Researcher: The target is a PTS EIIB type-3 domain-containing protein from Bacilli.

Target sequence: MKVLLACGGGMSSSILAENLVAEAKKNGDEDFYMEATGTEAVGLKMQQEDWDALLLAPQVSFRKAHLQKEADAKGIPLIPIEGVLYTPMGIPDLYRLVKESVGK

Starting nanobody, numbered sequentially along the chain: EVQLVESGGGLVQPGGSLRLSCAASGFDSSPGITGWFRQAPGQEREFVAWIFLDEDFTYYSDSAKGRFTISRDNAKNTVYLQMNSLKPEDTGVYFCAKWWVSSSTGKAEESWGQGTQVTVSS

Predicted starting complex, target first:
Amino acid sequence: MKVLLACGGGMSSSILAENLVAEAKKNGDEDFYMEATGTEAVGLKMQQEDWDALLLAPQVSFRKAHLQKEADAKGIPLIPIEGVLYTPMGIPDLYRLVKESVGK
Amino acid sequence: EVQLVESGGGLVQPGGSLRLSCAASGFDSSPGITGWFRQAPGQEREFVAWIFLDEDFTYYSDSAKGRFTISRDNAKNTVYLQMNSLKPEDTGVYFCAKWWVSSSTGKAEESWGQGTQVTVSS
Repeated sequence: MKVLLACGGGMSSSILAENLVAEAKKNGDEDFYMEATGTEAVGLKMQQEDWDALLLAPQVSFRKAHLQKEADAKGIPLIPIEGVLYTPMGIPDLYRLVKESVGK
Repeated sequence: EVQLVESGGGLVQPGGSLRLSCAASGFDSSPGITGWFRQAPGQEREFVAWIFLDEDFTYYSDSAKGRFTISRDNAKNTVYLQMNSLKPEDTGVYFCAKWWVSSSTGKAEESWGQGTQVTVSS
């Protein structure tokens, strides 16, 4: 499973990505790949590679409508990360949400 | 090691205000996320608010939105939670927590404070 995170470029996206990859490995998803990028680069990343989901960090939630169009054009879910899910405490629930949203 | 110390809790009447402080100290203190959580007796710990320390983005729970404000003072390495229009439902132990990427190891790290009691009672 290959997941793109749209973020503001701060340290928080590295925290999330490292924790989510570790959670995927705990669940036997050793092929789980995640990359963070600025919201401006999402279009280019989606042209260059195929992704299974687009995650949206809370600090860039104002871009949701635009990024939803990008995700829809590729036929993948947009998953806004809200509340405690954007912390290490919420990682198990976030992984479950992502896996369910991708559908397998 | 990053250490977090909460202060500013106490007893207030409904409609009152409190300002909580979360002071951070330590050798490997990188910018990251600082958040406030609360736990009422017999309940699970609940998200209240967080702030990204390398940007001025804040995020609030539905129960905090419009009443609470998270802010920071970088000179004091301190994050604040200003709580206004307090209700009995806000009663609980308030914890701050920080998540960051260690500059020495490159790994995500987590620290929690010991908590400060907030009691809202008539």

Modeller: All structures and binding effects discussed here are computed, not measured.

Researcher: The first trial makes Thr58→Ser in the binder's CDR2 and Val101→Leu in CDR3. What happens?

Modeller: Thr58 has no stable target contact, while Val101 rests against the target's helical Met11, Ser14 and Ile15. The pair scores above the start and is carried forward. Leu101 meets the same residues and may fill that surface better. Ser58 stays off the target, but neither substitution is tested alone.

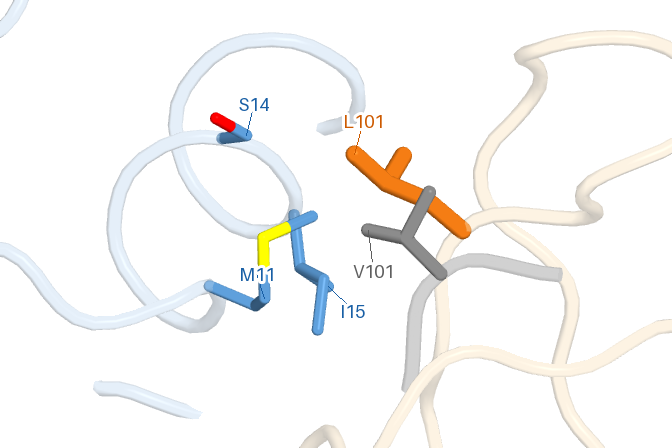
Val101→Leu beside target Met11, Ser14 and Ile15, with the old side chain gray, the new one orange and target residues blue. Each close-up shows one of several predicted models, with close polar atoms joined by dashes; the text follows the consensus of the predictions, so the two can differ.

Researcher: What about Asp54→Ala with Ala108→Ser?

Modeller: Asp54 hydrogen-bonds to the backbone of target Met11, and Ala108 touches target Glu18. The pair scores about level with the best design so far and is not kept. Ala54 loses its bond, while Ser108 hydrogen-bonds to target Glu18 and Asn19, so a loss and a gain may cancel.

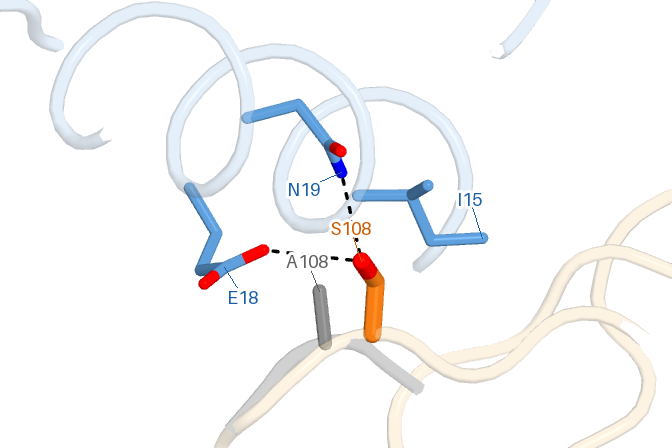
Ala108→Ser beside target Ile15, Glu18 and Asn19.

Researcher: And Trp99→Ile with Leu101→Thr, both in CDR3?

Modeller: Trp99 lies against target Pro88, and Leu101 against target Met11, Ser14 and Ile15. The change is predicted to destabilize the complex greatly and is dropped. No reliable binding arrangement emerges. Shrinking both hydrophobic side chains plausibly removes important packing, though their shares cannot be separated.

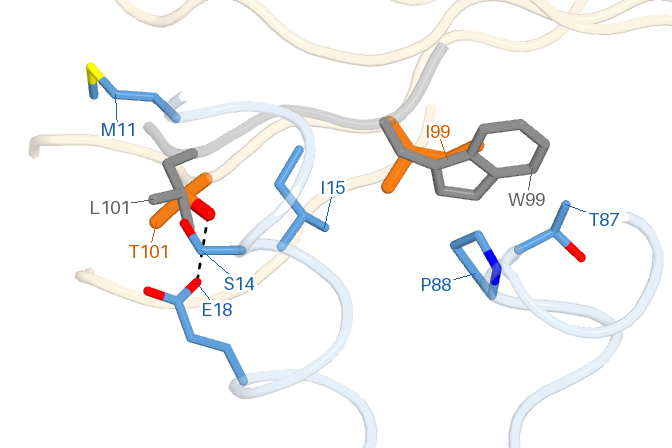
Trp99→Ile and Leu101→Thr with target Met11, Ser14, Ile15, Glu18, Thr87 and Pro88.

Researcher: What does Phe57→Tyr do in CDR2?

Modeller: Phe57 covers the target's loop residues Pro58 and Gln59. The substitution is computed to be roughly neutral, so phenylalanine stays. Tyrosine keeps both contacts and hydrogen-bonds to the Pro58 backbone, which may only repay the cost of taking polar groups out of water.

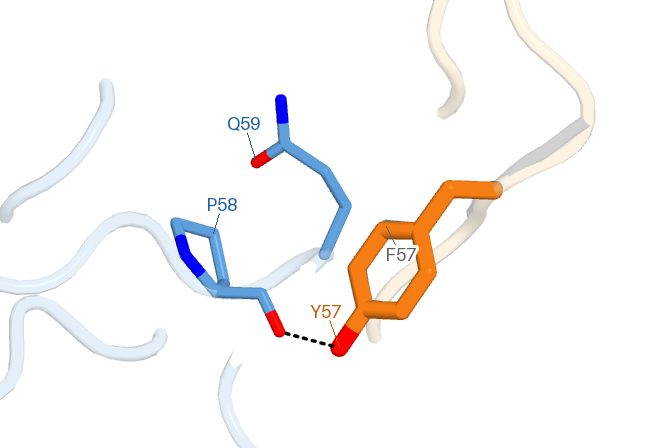
Phe57→Tyr beside target Pro58 and Gln59.

Researcher: How does Ala108→Pro fare in CDR3?

Modeller: Ala108 sits against target Glu18. Predicted stability hardly changes, and alanine remains. Proline reaches target Asn19 as well, but binder Leu101 trades target Met11 for Glu18, suggesting that packing is redistributed without a net gain.

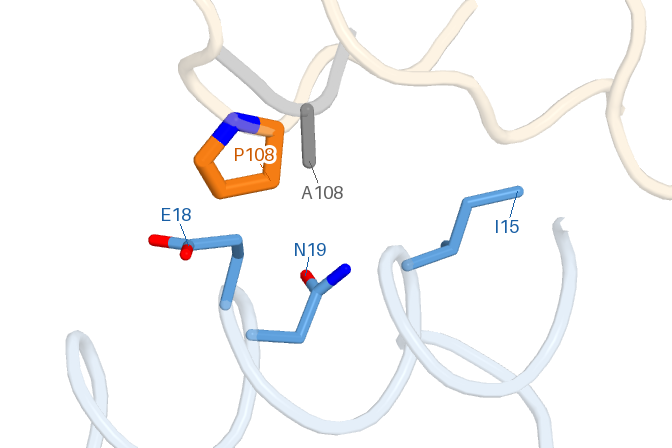
Ala108→Pro near target Ile15, Glu18 and Asn19.

Researcher: Suppose Gly32→Gln in CDR1 comes with Asp54→Gly.

Modeller: Gly32 only grazes target Ile15, and Asp54 bonds to the target's Met11 backbone. This trial scores below the best design so far and is set aside. Neither new residue holds a target contact. The missing hydrogen bond may contribute, but either substitution could be responsible.

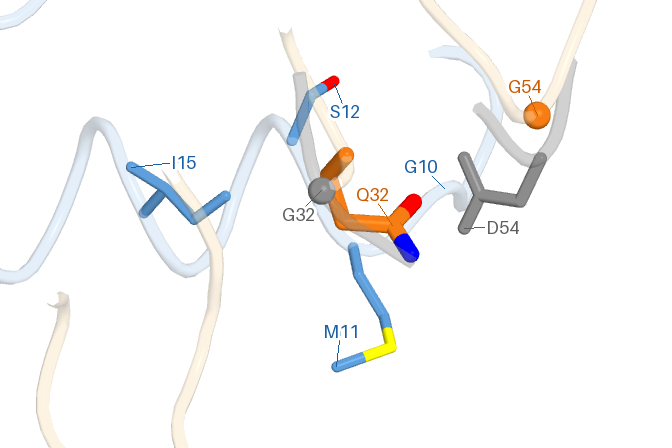
Gly32→Gln and Asp54→Gly with target Gly10, Met11, Ser12 and Ile15.

Researcher: And Gly32→Ile alone?

Modeller: Replacing that glycine, with its faint contact to target Ile15, is computed to be unfavorable, so it stays. Isoleucine finds no lasting partner, and binder Trp50 loses contact with target Pro58. The loop may need glycine's small size or flexibility, which would also fit the glutamine trial.

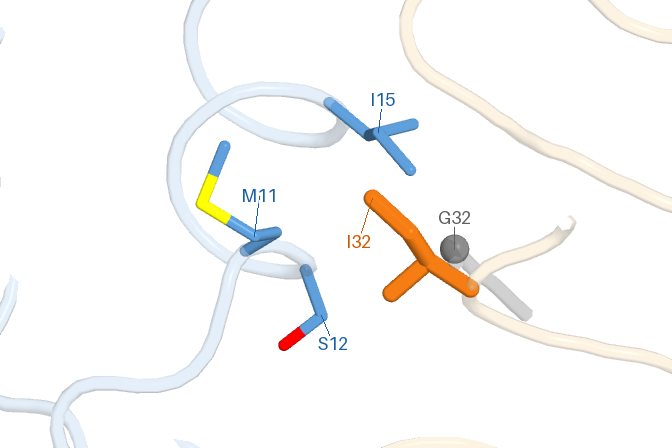
Gly32→Ile near target Met11, Ser12 and Ile15.

Researcher: What about Trp100→Val in CDR3?

Modeller: Trp100 just brushes target Ile15. The variant scores below the best design so far and is dropped. Valine is equally peripheral, but binder Trp50 loses its contact with target Pro58 and its bond to target Gly83, and binder Ala108 leaves target Glu18. Trp100 may therefore support the binding surface indirectly.

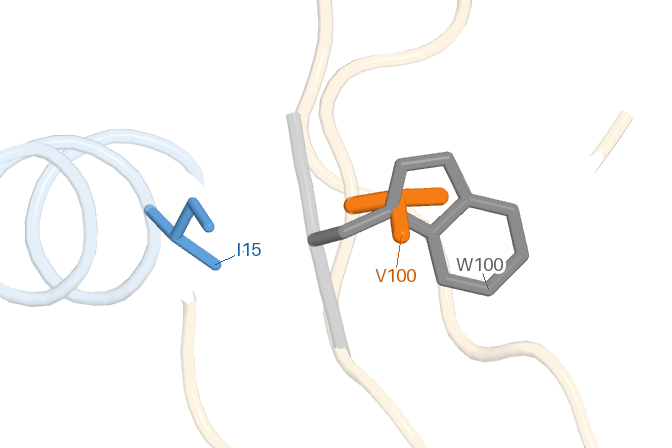
Trp100→Val near target Ile15.

Researcher: What follows from Asp54→Pro?

Modeller: Asp54 links CDR2 to the backbone of target Met11. Proline is predicted to destabilize the complex and is not adopted. Its side chain cannot make that hydrogen bond, and neighboring binder Glu55 also loses its bond to target Gln59, suggesting a disturbed polar patch.

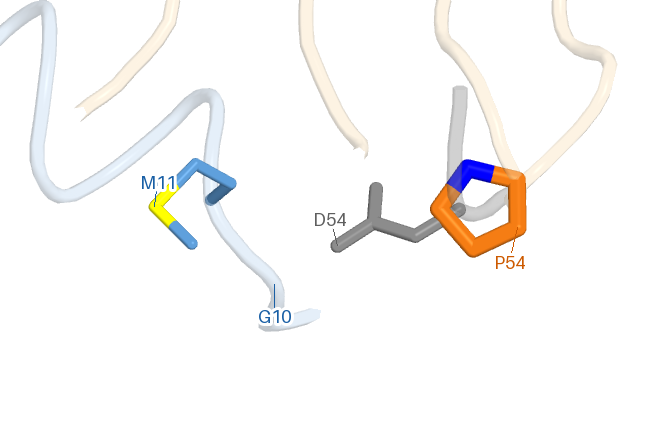
Asp54→Pro beside target Gly10 and Met11.

Researcher: And Asp54→Leu?

Modeller: The same bond to target Met11 is at stake. Leucine is computed to be unfavorable, so aspartate stays. Though similar in size, leucine makes no persistent contact, which points to aspartate's ability to accept a hydrogen bond. Ser108 may have masked that loss in the alanine trial.

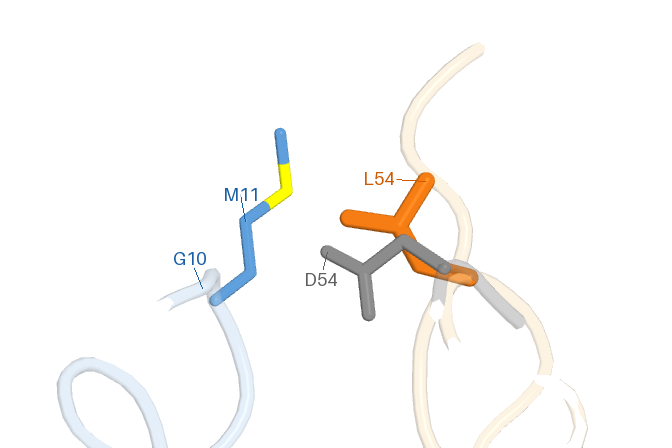
Asp54→Leu beside target Gly10 and Met11.

Researcher: How about Trp50→Ser with Phe57→Tyr, both in CDR2?

Modeller: Trp50 spans target Pro58, Gly83, Tyr86 and Thr87 and bonds to the Gly83 backbone, while Phe57 covers target Pro58 and Gln59. The pair scores below the best design so far and is discarded. Ser50 holds none of those contacts, and Tyr57 bonds to the Pro58 backbone and touches target Gln59. Since tyrosine alone is neutral, losing the broad tryptophan ring is the likelier cause.

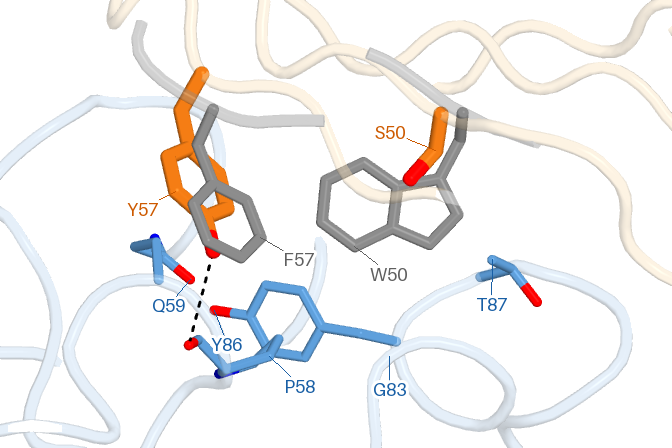
Trp50→Ser and Phe57→Tyr with target Pro58, Gln59, Gly83, Tyr86 and Thr87.

Researcher: What does Tyr59→Gln do in the binder's CDR2?

Modeller: Tyr59 leans on Gly83 in a target loop. The substitution is predicted to stabilize the complex and joins the best design so far. Glutamine touches target Pro58 and hydrogen-bonds to target Glu82 and the Gly83 backbone. A flexible amide seems to suit this polar loop better than a bulky ring.

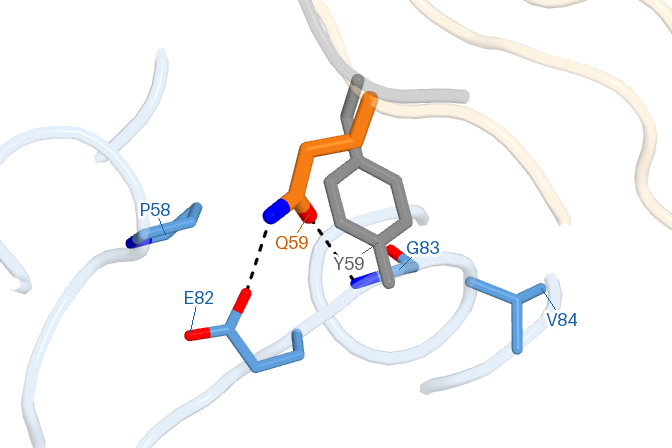
Binder Tyr59→Gln beside target Pro58, Glu82, Gly83 and Val84.

Researcher: And Phe52→Met, also in CDR2?

Modeller: Phe52 sits among target Ser12, Gln59 and Tyr86. Methionine scores far above the best design so far and is carried forward. It touches the same residues, so its partners alone do not explain the gain. Its flexible chain may let the binder settle better: binder Phe37 now reaches target Thr87, and binder Trp99 reaches target Ile15, although some other contacts lapse.

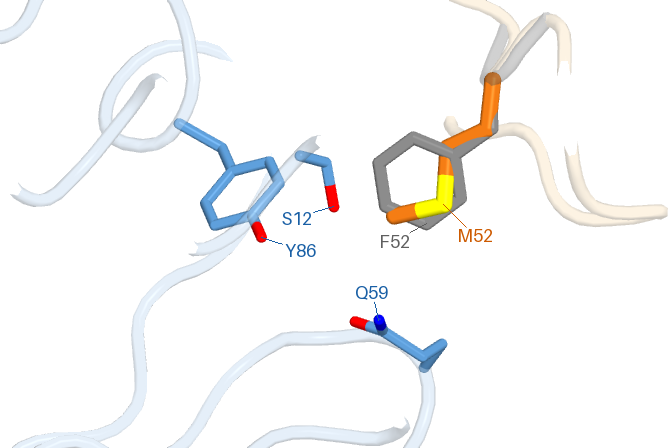
Phe52→Met among target Ser12, Gln59 and Tyr86.

Researcher: What about Pro31→Ile in CDR1 with Ala108→Gln?

Modeller: Pro31 skims target Met11, and Ala108 touches target Glu18. The pair is computed to be strongly unfavorable and is not kept. Ile31 lies against Met11, while Gln108 touches target Ile15 and bonds to target Asn19. However, the binder's recent Phe37 and Trp99 contacts disappear, as does its Glu55 bond to target Gln59. Lost proline rigidity or added bulk at 108 could be shifting the fit.

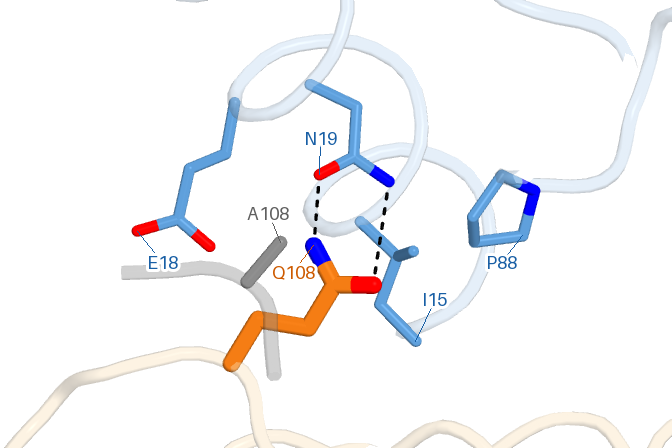
Ala108→Gln with target Ile15, Glu18, Asn19 and Pro88.

Researcher: How does Gly106→Arg fare in CDR3?

Modeller: Gly106 has only a glancing contact with target Glu18. The variant scores about the same as the best design so far, so glycine stays. Arginine remains just as marginal, and its positive charge apparently finds no steady salt bridge.

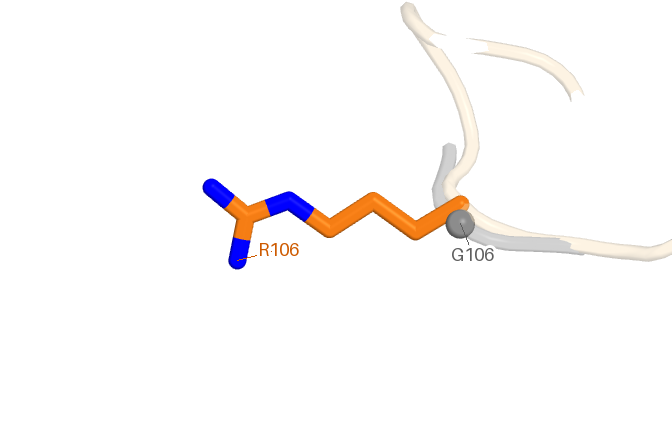
Gly106→Arg, with no target residue close enough to be drawn.

Researcher: And Met52→Asn?

Modeller: Met52 nestles against target Ser12, Gln59 and Tyr86. Asparagine is predicted to destabilize the complex severely, so methionine stays. The shorter, polar side chain hydrogen-bonds to Ser12 but gives up the packing that both phenylalanine and methionine provide. This site appears to favor nonpolar filling, preferably flexible.

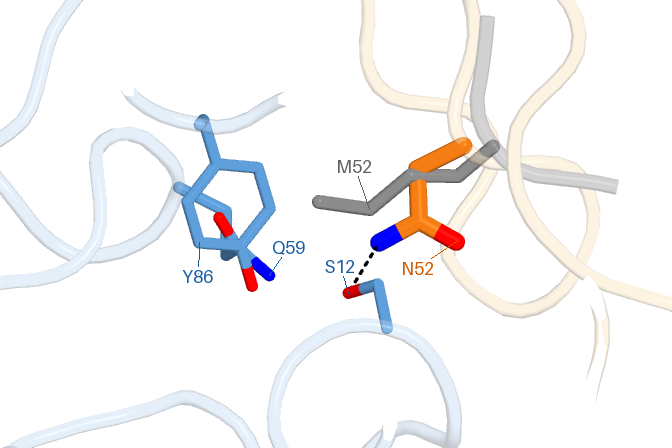
Met52→Asn among target Ser12, Gln59 and Tyr86.

Researcher: Which design is best overall?

Modeller: The one carrying Phe52→Met, Thr58→Ser, Tyr59→Gln and Val101→Leu, which scores far above the start.

Its sequence: EVQLVESGGGLVQPGGSLRLSCAASGFDSSPGITGWFRQAPGQEREFVAWIMLDEDFSQYSDSAKGRFTISRDNAKNTVYLQMNSLKPEDTGVYFCAKWWLSSSTGKAEESWGQGTQVTVSS

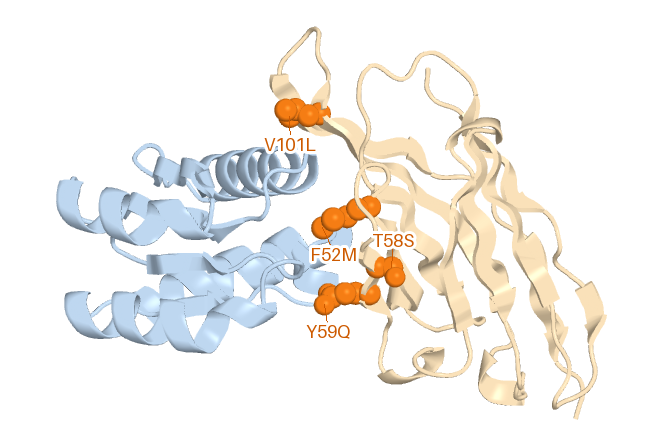
The whole final complex, with the target pale blue, the binder pale orange and side chains that differ from the start as orange spheres.

Researcher: What does this target want from a binder?

Modeller: The predictions favor hydrophobic packing bordered by well-placed hydrogen bonds. In the binder's CDR2, that means a broad ring at 50 and flexible methionine at 52, both against target Tyr86, with either phenylalanine or tyrosine at 57. Binder Asp54, Glu55 and Gln59 supply bonds to the target's backbone at Met11, Gly10 and Gly83, respectively.

In CDR3, they favor large hydrophobic side chains, with Trp99 on target Ile15, Thr87 and Pro88, and Leu101 on target Met11 and Glu18. Binder Ile33 and the framework's Phe37 and Phe47 add packing, though no trial varies them.

They disfavor asparagine at binder position 52, proline or leucine at 54, shrinking 99 and 101 together, and combining Ile31 with Gln108. They also favor keeping the binder's Gly32 and Trp100, despite how little these touch the target. An added hydrogen bond does not by itself improve predicted binding, especially when existing packing is lost.